# Antibody recognition of a HicB family antitoxin

The target is a type II toxin-antitoxin system HicB family antitoxin from Acidobacteriota, possibly a single domain of it.

Target sequence: MKSEAVSLPVIAGVPLDCSFWLEDDGWSGVCERLSVIVRGGSFEDAKKNMEAALQDHIERVLCEHLGRSSQRIA

Starting antibody Fv, with heavy and light chains each numbered sequentially: VH: EVQLQQSGAELVKPGASVKISCKASGYIFRPHHMNWVKQSRGKSLEWIGYILPVLDRTNYNQRFKGKATLTVDKSSSTAYIQLNSLTSEDSAVYYCARLLHLLLGAMDYWGQGTSVTVSS VL: DIVMTQTTSSLSASLGDRVTISCRASQDISGNLNWYQQKPDGTVKLLLYYTSFLQSGVPSRFSGSGSGTDYSLTISNLEPEDIATYYCQQYEDDSSTFGGGTKLEIK

Modelled complex:
Amino acid sequence: MKSEAVSLPVIAGVPLDCSFWLEDDGWSGVCERLSVIVRGGSFEDAKKNMEAALQDHIERVLCEHLGRSSQRIA
Amino acid sequence: EVQLQQSGAELVKPGASVKISCKASGYIFRPHHMNWVKQSRGKSLEWIGYILPVLDRTNYNQRFKGKATLTVDKSSSTAYIQLNSLTSEDSAVYYCARLLHLLLGAMDYWGQGTSVTVSS
Amino acid sequence: DIVMTQTTSSLSASLGDRVTISCRASQDISGNLNWYQQKPDGTVKLLLYYTSFLQSGVPSRFSGSGSGTDYSLTISNLEPEDIATYYCQQYEDDSSTFGGGTKLEIK
């Protein structure tokens, strides 16, 4: 019997706390746990930008960790 | 390239205060926590606390509450630690270290260290 | 506080050797452990994070393993630049503690 490699698409929701505030020239937002900061012309723009930045950051971190693990042999 | 440049060595008398600077360059300063770490001669590293520049939010090791005060100047991308009421037990090398992010807790870049000597 | 113990304070080895540095936590830390290298001049660098992930620029001869309370750092093919003290560090959201360090010397 041969094993078969398959790709499994996985979707997970991760609640991440973010802070948003108004500055002189627009809105800023930060996700403290992931050290991600964004700007926007409105709160809604900053929120949308944060959602995109977090998605991109999480995908990048996963790709890097899959490539950087030194080994998992006991 | 990420660099953390600390101010020079300090020789101070007991009871005085000292303020050490850590100037950051090569990355976006505001969203990354800055840690401070103490190393007494011949001893291990001891975490003092961190500050998040964008919010001025601090978190201190309980052992250093009242001894250390962490601040930042966002316009110059500089973090500071002030040590009060110095005694000989405060003689150590003090490092600043950038936190990659809270999720992993890794201090990925370190300053060169600042020696503080408290002499009677 | 979680106590981090590096039982071996000093270790001597030859160039080309494979050495293993141990770190034990006083309670399960679920792989939340980082490794640092401190050179004799005081320079500190992150080597590994979350048990086994290599920091950018760290040679692949460095590796990490462990789970629960027991963790280790392995250096394969020891080189002269590896003369340093190695510290483990556990992480929690609002605290961090370091091991006592293991000084590596090359004979």

All structures and outcomes here come from computational predictions assessed at the interface, not from measurement.

## Mutant 1

Heavy L102F in CDR-H3 and light D93Y in CDR-L3 introduce aromatic rings. The starting design, the first incumbent, has no reliable placement on the target, so neither original residue has assignable contacts.

The mutant comes out behind in the prediction and is dropped. Its placement is also uncertain, leaving no contacts to explain the result.

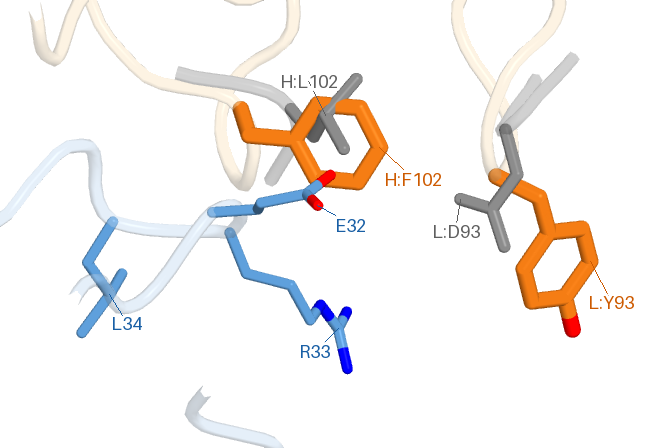
Heavy L102F and light D93Y near target Glu32, Arg33 and Leu34, with old side chains gray, new ones orange and target residues blue. The close-ups each come from a single predicted structure, whose polar contacts are dashed; only those that persist from model to model count as bonds in the text.

## Mutant 2

Heavy L100I and H101N alter neighbors in CDR-H3, again without known contacts. One moves a hydrophobic branch toward the backbone; the other exchanges a ring for a small amide.

This pair comes out ahead in the prediction and becomes the incumbent. A pose emerges in which heavy Ile100 grazes target Ser35 and heavy Asn101 rests against target Leu34. Either substitution may help the loop settle where a target helix gives way to a strand.

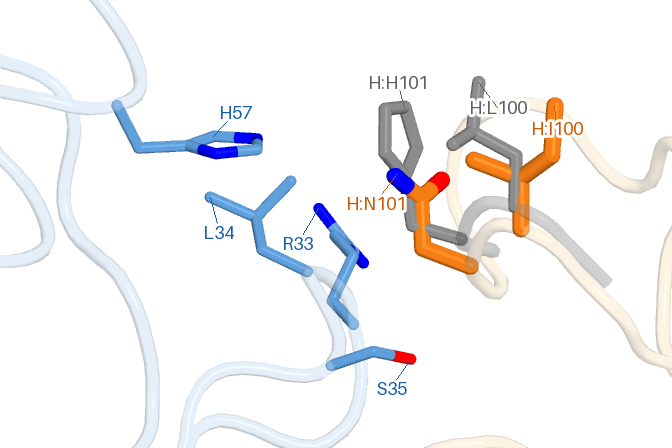
Heavy L100I and H101N with target Arg33, Leu34, Ser35 and His57.

## Mutant 3

Heavy N101G removes the side chain that meets target Leu34, while light F53L replaces a CDR-L2 ring lying against target His65.

The prediction puts the mutant far behind, and the incumbent stays. No dependable pose remains. Lost contact surface at either site, or extra flexibility from glycine, could be responsible.

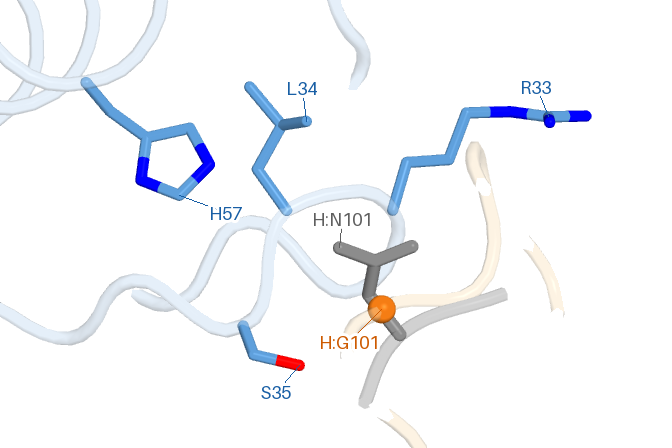
Heavy N101G with target Arg33, Leu34, Ser35 and His57.

## Mutant 4

The substitutions are heavy P31V and V54L. Heavy Pro31, in CDR-H1, hydrogen-bonds through its backbone to target Ser35 and lies against that residue and Ile37. Heavy Val54, in CDR-H2, nestles among target Trp21, Val30 and Ile37.

The mutant falls behind in the prediction and is set aside. Its pose is unresolved. Both positions remain hydrophobic, which suggests that this face of the target's strands is sensitive to shape.

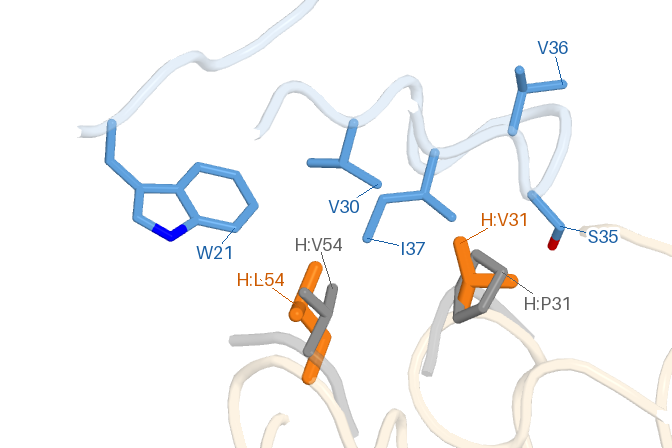
Heavy P31V and V54L with target Trp21, Val30, Ser35, Val36 and Ile37.

## Mutant 5

Heavy P31Y puts tyrosine in place of the same proline by target Ser35 and Ile37. Heavy L52Y enlarges a CDR-H2 residue touching target Glu32.

Again the incumbent holds, with the mutant behind in the prediction. Heavy Tyr31 keeps the backbone bond and the Ile37 contact but no longer packs against Ser35. Heavy Tyr52 reaches target Val30 as well as Glu32, and heavy His33 gains a hydrogen bond to Glu32. However, heavy Arg30 loses its salt bridge to target Glu23 and its contact with Ile37, and heavy His32 leaves Ser35. The added bulk may displace CDR-H1.

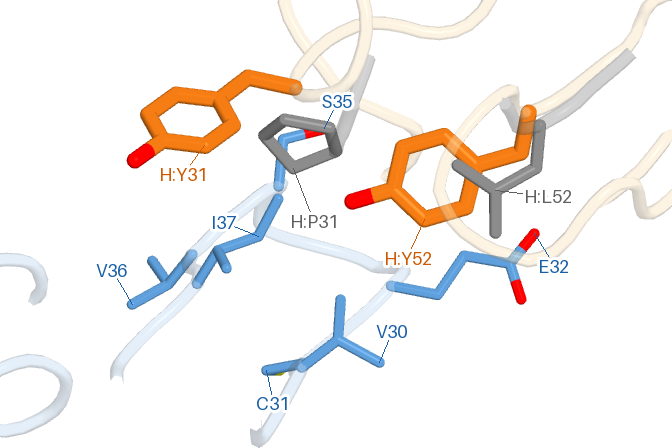
Heavy P31Y and L52Y with target Val30, Glu32, Ser35 and Ile37.

## Mutant 6

Heavy L52Q, L55F and L103D accompany light N32G. Heavy Leu52 touches target Glu32, and heavy Leu55 touches target Trp21, Val30 and Glu32. Heavy Leu103 lies against target Arg33 and Leu34, with a main-chain hydrogen bond to Arg33. Light Asn32 has no persistent partner.

The combination comes out far ahead in the prediction and takes over as incumbent. Heavy Gln52 stays beside Glu32, heavy Phe55 covers target Ser19 and Trp21, and light Gly32 remains unengaged. Heavy Asp103 keeps both neighbors and trades the main-chain bond for a salt bridge to Arg33, which light Asp94 now also engages. Light Tyr49 loses its hydrogen bond and packing with target His65. Charge pairing and aromatic contact plausibly outweigh the losses, though no substitution can be credited alone.

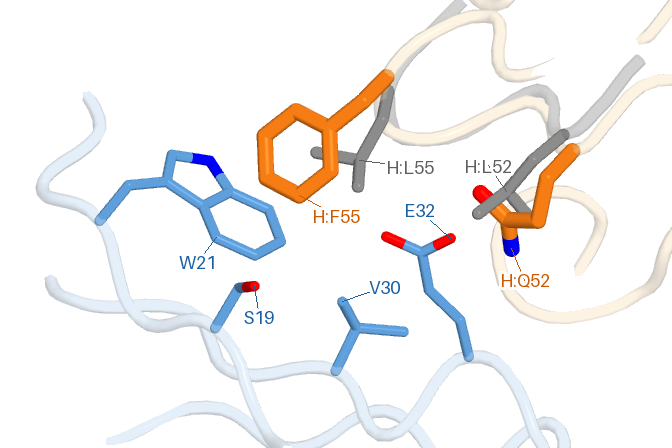
Heavy L55F and L52Q with target Ser19, Trp21, Val30 and Glu32.

## Mutant 7

Heavy L102I reshapes a residue that lies against target Arg33 and shares a main-chain hydrogen bond with it. Light D94E lengthens an acid paired with the same arginine.

Conservative as they are, the substitutions leave the mutant far behind in the prediction, and neither is kept. The pose becomes uncertain. Charge and hydrophobicity are preserved, so the geometry around Arg33 may be exacting.

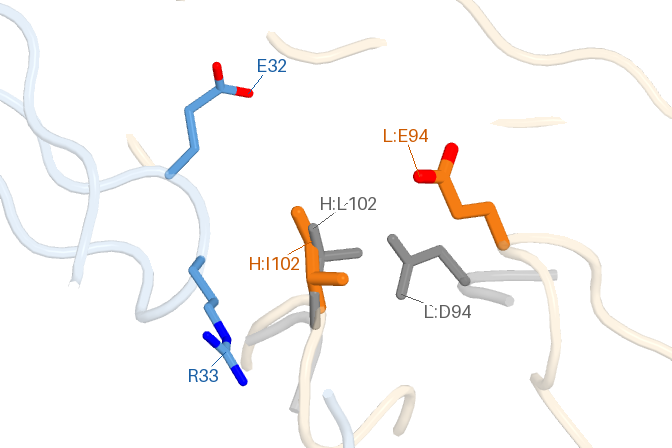
Heavy L102I and light D94E with target Glu32 and Arg33.

## Mutant 8

Heavy P31A removes a ring that now contacts target Ser35, Val36 and Ile37. Light D94N neutralizes a salt-bridge partner of target Arg33.

In the prediction this mutant trails far behind and is discarded. Heavy Ala31 retains the backbone bond to Ser35 but packs only against Ile37, which heavy Ile28 also reaches. Light Asn94 has no lasting contact. Both the thinner packing and the missing salt bridge probably matter.

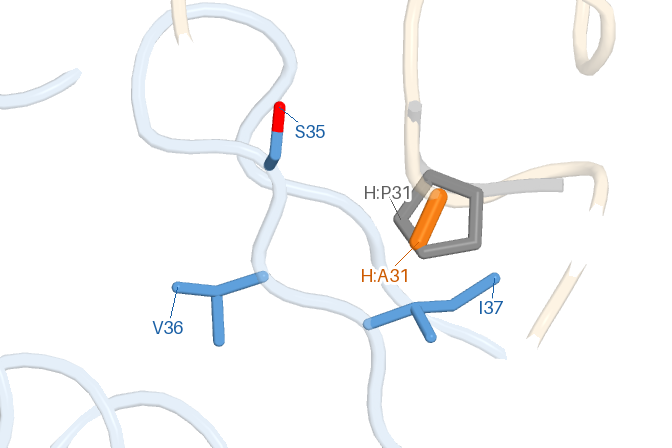
Heavy P31A with target Ser35, Val36 and Ile37.

## Mutant 9

Heavy F55G and N101D join light L54E and D94T. Heavy Phe55 covers target Ser19 and Trp21, heavy Asn101 meets target Leu34, light Leu54 brushes target Arg68, and light Asp94 pairs with target Arg33.

The incumbent remains, as the mutant comes out far behind in the prediction. It has no trustworthy placement. Removing a ring and a salt bridge while setting a charge beside a leucine offers several possible, inseparable causes.

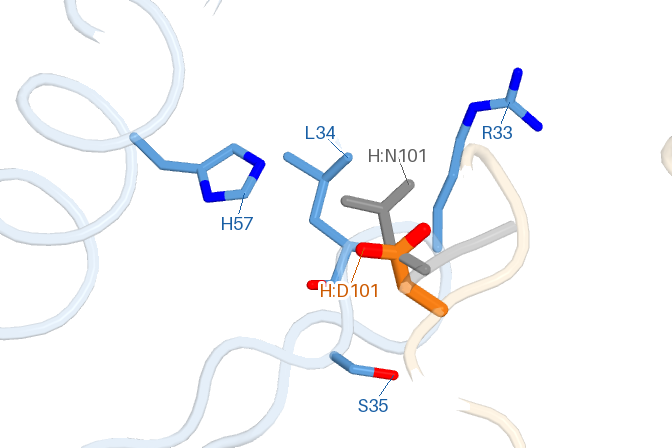
Heavy N101D with target Arg33, Leu34, Ser35 and His57.

## Mutant 10

Heavy R30K changes a residue that pairs with target Glu23, rests against Ile37 and sits near the like-charged Arg39. Heavy F55N replaces the ring at target Ser19 and Trp21.

Far behind in the prediction, the mutant is passed over. No pose is well supported. Lysine keeps the charge but lacks arginine's broad hydrogen-bonding group, and asparagine offers tryptophan little nonpolar surface; either could weaken the modelled binding.

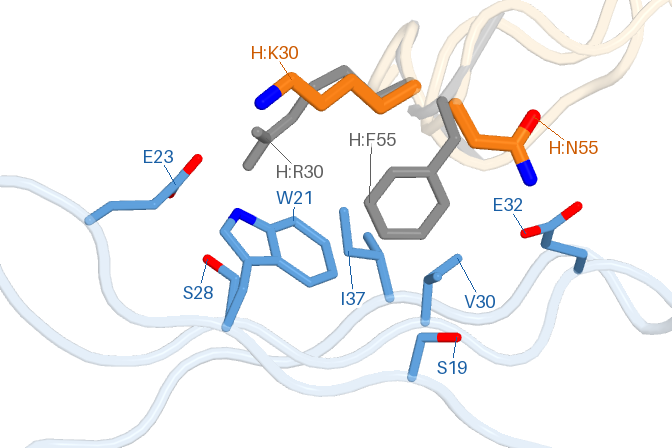
Heavy R30K and F55N, overlaid on the incumbent's pose, with target Ser19, Trp21, Glu23 and Ile37.

## Mutant 11

Heavy D103S and light D94Q neutralize both acids paired with target Arg33. The heavy-chain aspartate also touches target Leu34.

The prediction places this pair far behind, so both aspartates stay. The mutant cannot be positioned reliably. Serine and glutamine can form hydrogen bonds, but these apparently do not replace the attraction of opposite charges.

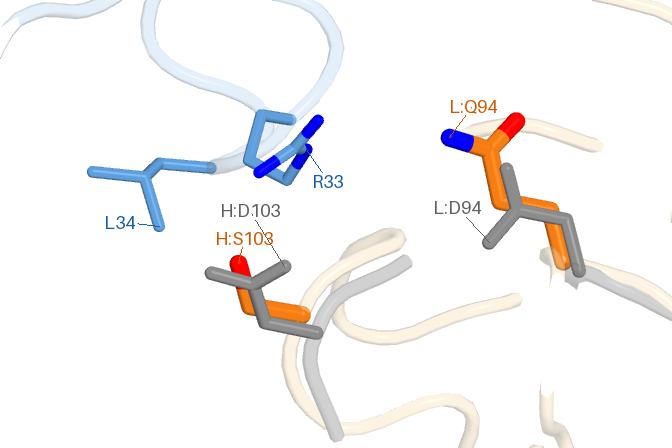
Heavy D103S and light D94Q with target Arg33 and Leu34.

## Mutant 12

Heavy H33D, Q52I, F55E and D103S span all three heavy-chain loops. Heavy His33 skims target Glu32 and Ser35, heavy Gln52 touches Glu32, heavy Phe55 covers Ser19 and Trp21, and heavy Asp103 engages Arg33 and Leu34.

This mutant too ends far behind in the prediction and goes no further. Its pose is indeterminate. New acids near target Glu32 may be repelled, compounding the removal of a ring and an Arg33 partner.

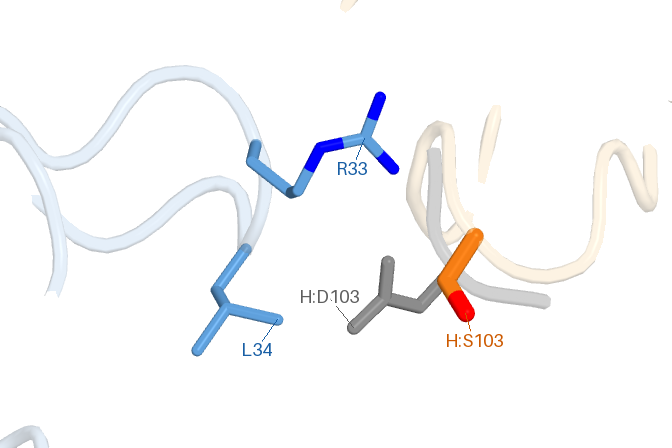
Heavy D103S, overlaid on the incumbent's pose, with target Arg33 and Leu34.

## Mutant 13

Light Y49D replaces a framework tyrosine that just reaches target Glu64. Light Y50H shrinks a CDR-L2 ring resting against target His65.

The mutant comes out far behind in the prediction, leaving the incumbent in place. Light Asp49 only grazes target Arg68, and light His50 has no stable contact. Heavy Phe55 gains target Val30 and Glu32, but heavy Asp103 loses Leu34 and light Asp94 loses its bridge to Arg33. These distant effects suggest that the tyrosines help orient the whole antibody.

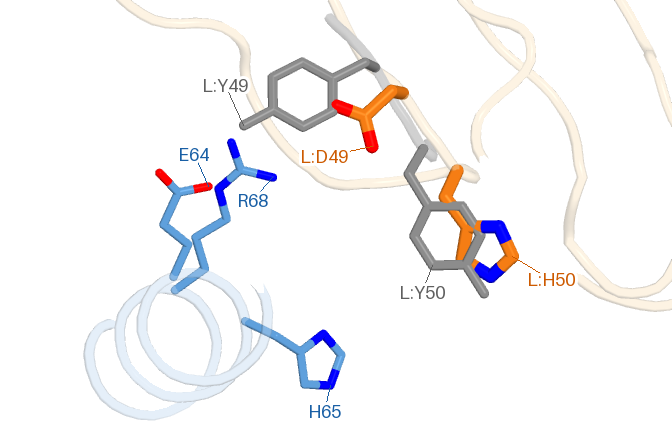
Light Y49D and Y50H with target Glu64, His65 and Arg68.

## Mutant 14

Heavy H32N alters a CDR-H1 residue lying against target Ser35. Light F53H makes the ring at target Glu64 and His65 smaller and more polar.

The predicted result is far behind the incumbent, and both substitutions are dropped. Heavy Asn32 retains only a glancing contact with Ser35, while light His53 shifts to target Arg68. Each seems to fit the original site less closely.

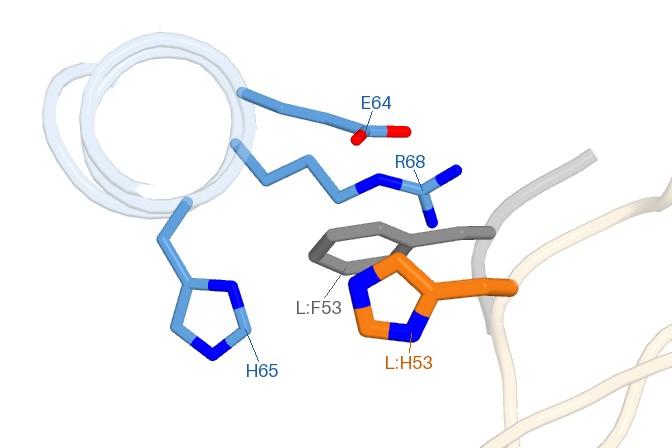
Light F53H with target Glu64, His65 and Arg68.

## Mutant 15

Heavy P31A is now combined with light D94E, changing the proline along target Ser35, Val36 and Ile37 and the aspartate at target Arg33.

The pairing lands far behind in the prediction and is not retained. Heavy Ala31 again keeps only its Ser35 backbone bond and Ile37 contact. Light Glu94 finds no consistent partner, and light Phe53 leaves target His65. New contacts from heavy Ile28 to target Ile37, heavy Arg30 to target Ser28 and heavy His33 to target Glu32 evidently do not compensate. Negative charge alone appears insufficient at light position 94.

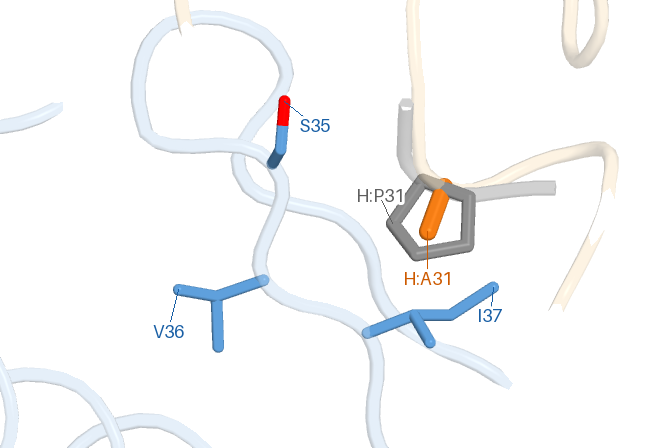
Heavy P31A with target Ser35, Val36 and Ile37.

## Mutant 16

Heavy L104Y in CDR-H3 and light S95T in CDR-L3 change residues with no sustained target contact.

The mutant moves ahead in the prediction and becomes the incumbent. Heavy Tyr104 hydrogen-bonds to target Glu64, while light Thr95 remains out of contact. Tyrosine's reach and hydroxyl group are the likelier explanation, although an indirect contribution from threonine cannot be excluded.

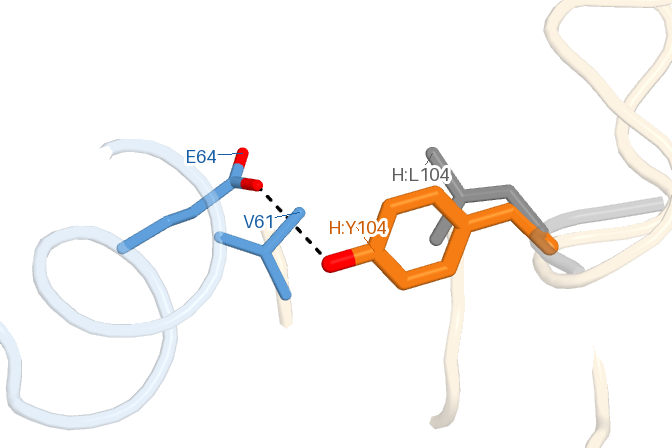
Heavy L104Y with target Val61 and Glu64.

## Mutant 17

Light S30R in CDR-L1 and light Q55H in CDR-L2 also replace residues without regular partners on the target.

The mutant comes out about level in the prediction, and the incumbent is kept. Neither new side chain engages the target, which probably explains the indifference.

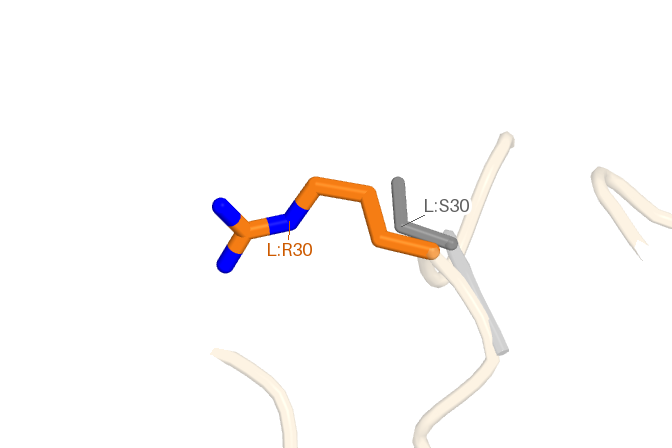
Light S30R, with no target residue close enough to be drawn.

## The resulting design

Mutant 16 is the best overall, far ahead of the start in the prediction, with a moderately confident interface. It carries heavy L52Q, L55F, L100I, H101N, L103D and L104Y, plus light N32G and S95T.

Final sequence: VH: EVQLQQSGAELVKPGASVKISCKASGYIFRPHHMNWVKQSRGKSLEWIGYIQPVFDRTNYNQRFKGKATLTVDKSSSTAYIQLNSLTSEDSAVYYCARLINLDYGAMDYWGQGTSVTVSS VL: DIVMTQTTSSLSASLGDRVTISCRASQDISGGLNWYQQKPDGTVKLLLYYTSFLQSGVPSRFSGSGSGTDYSLTISNLEPEDIATYYCQQYEDDTSTFGGGTKLEIK

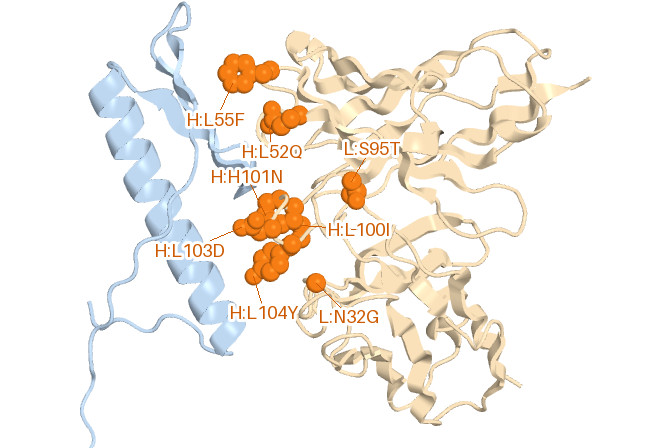
The final complex, with the target pale blue, the antibody pale orange and side chains that differ from the start as orange spheres.

## What the predictions favor

Because substitutions were always tested together, preferences at single positions are inferences. The predictions favor surrounding target Arg33 with short acids at heavy 103 and light 94, while heavy Leu102 packs against it and bonds to its main chain. Alongside, a neutral asparagine at heavy 101 meets target Leu34, and heavy Ile100 makes a backbone hydrogen bond with target Ser35.

The target's strands favor closely fitted, mostly nonpolar side chains: heavy Pro31 along Ser35 to Ile37, heavy His32 at Ser35, heavy Val54 at Trp21 and Val30, and heavy Phe55 at Ser19 and Trp21. Its acids take complementary partners: heavy Arg30 for Glu23, heavy Arg57 and the neutral Gln52 for Glu32, and heavy Tyr104 for Glu64. Light Phe53 covers target His65, with the light tyrosines at 49 and 50 apparently lending support.

The predictions argue against neutralizing the Arg33 partners, lengthening light Asp94, replacing heavy Pro31, trading interface aromatics for smaller or charged residues, and adding acids near target Glu32. Even conservative substitutions deserve caution where the modelled fit is close.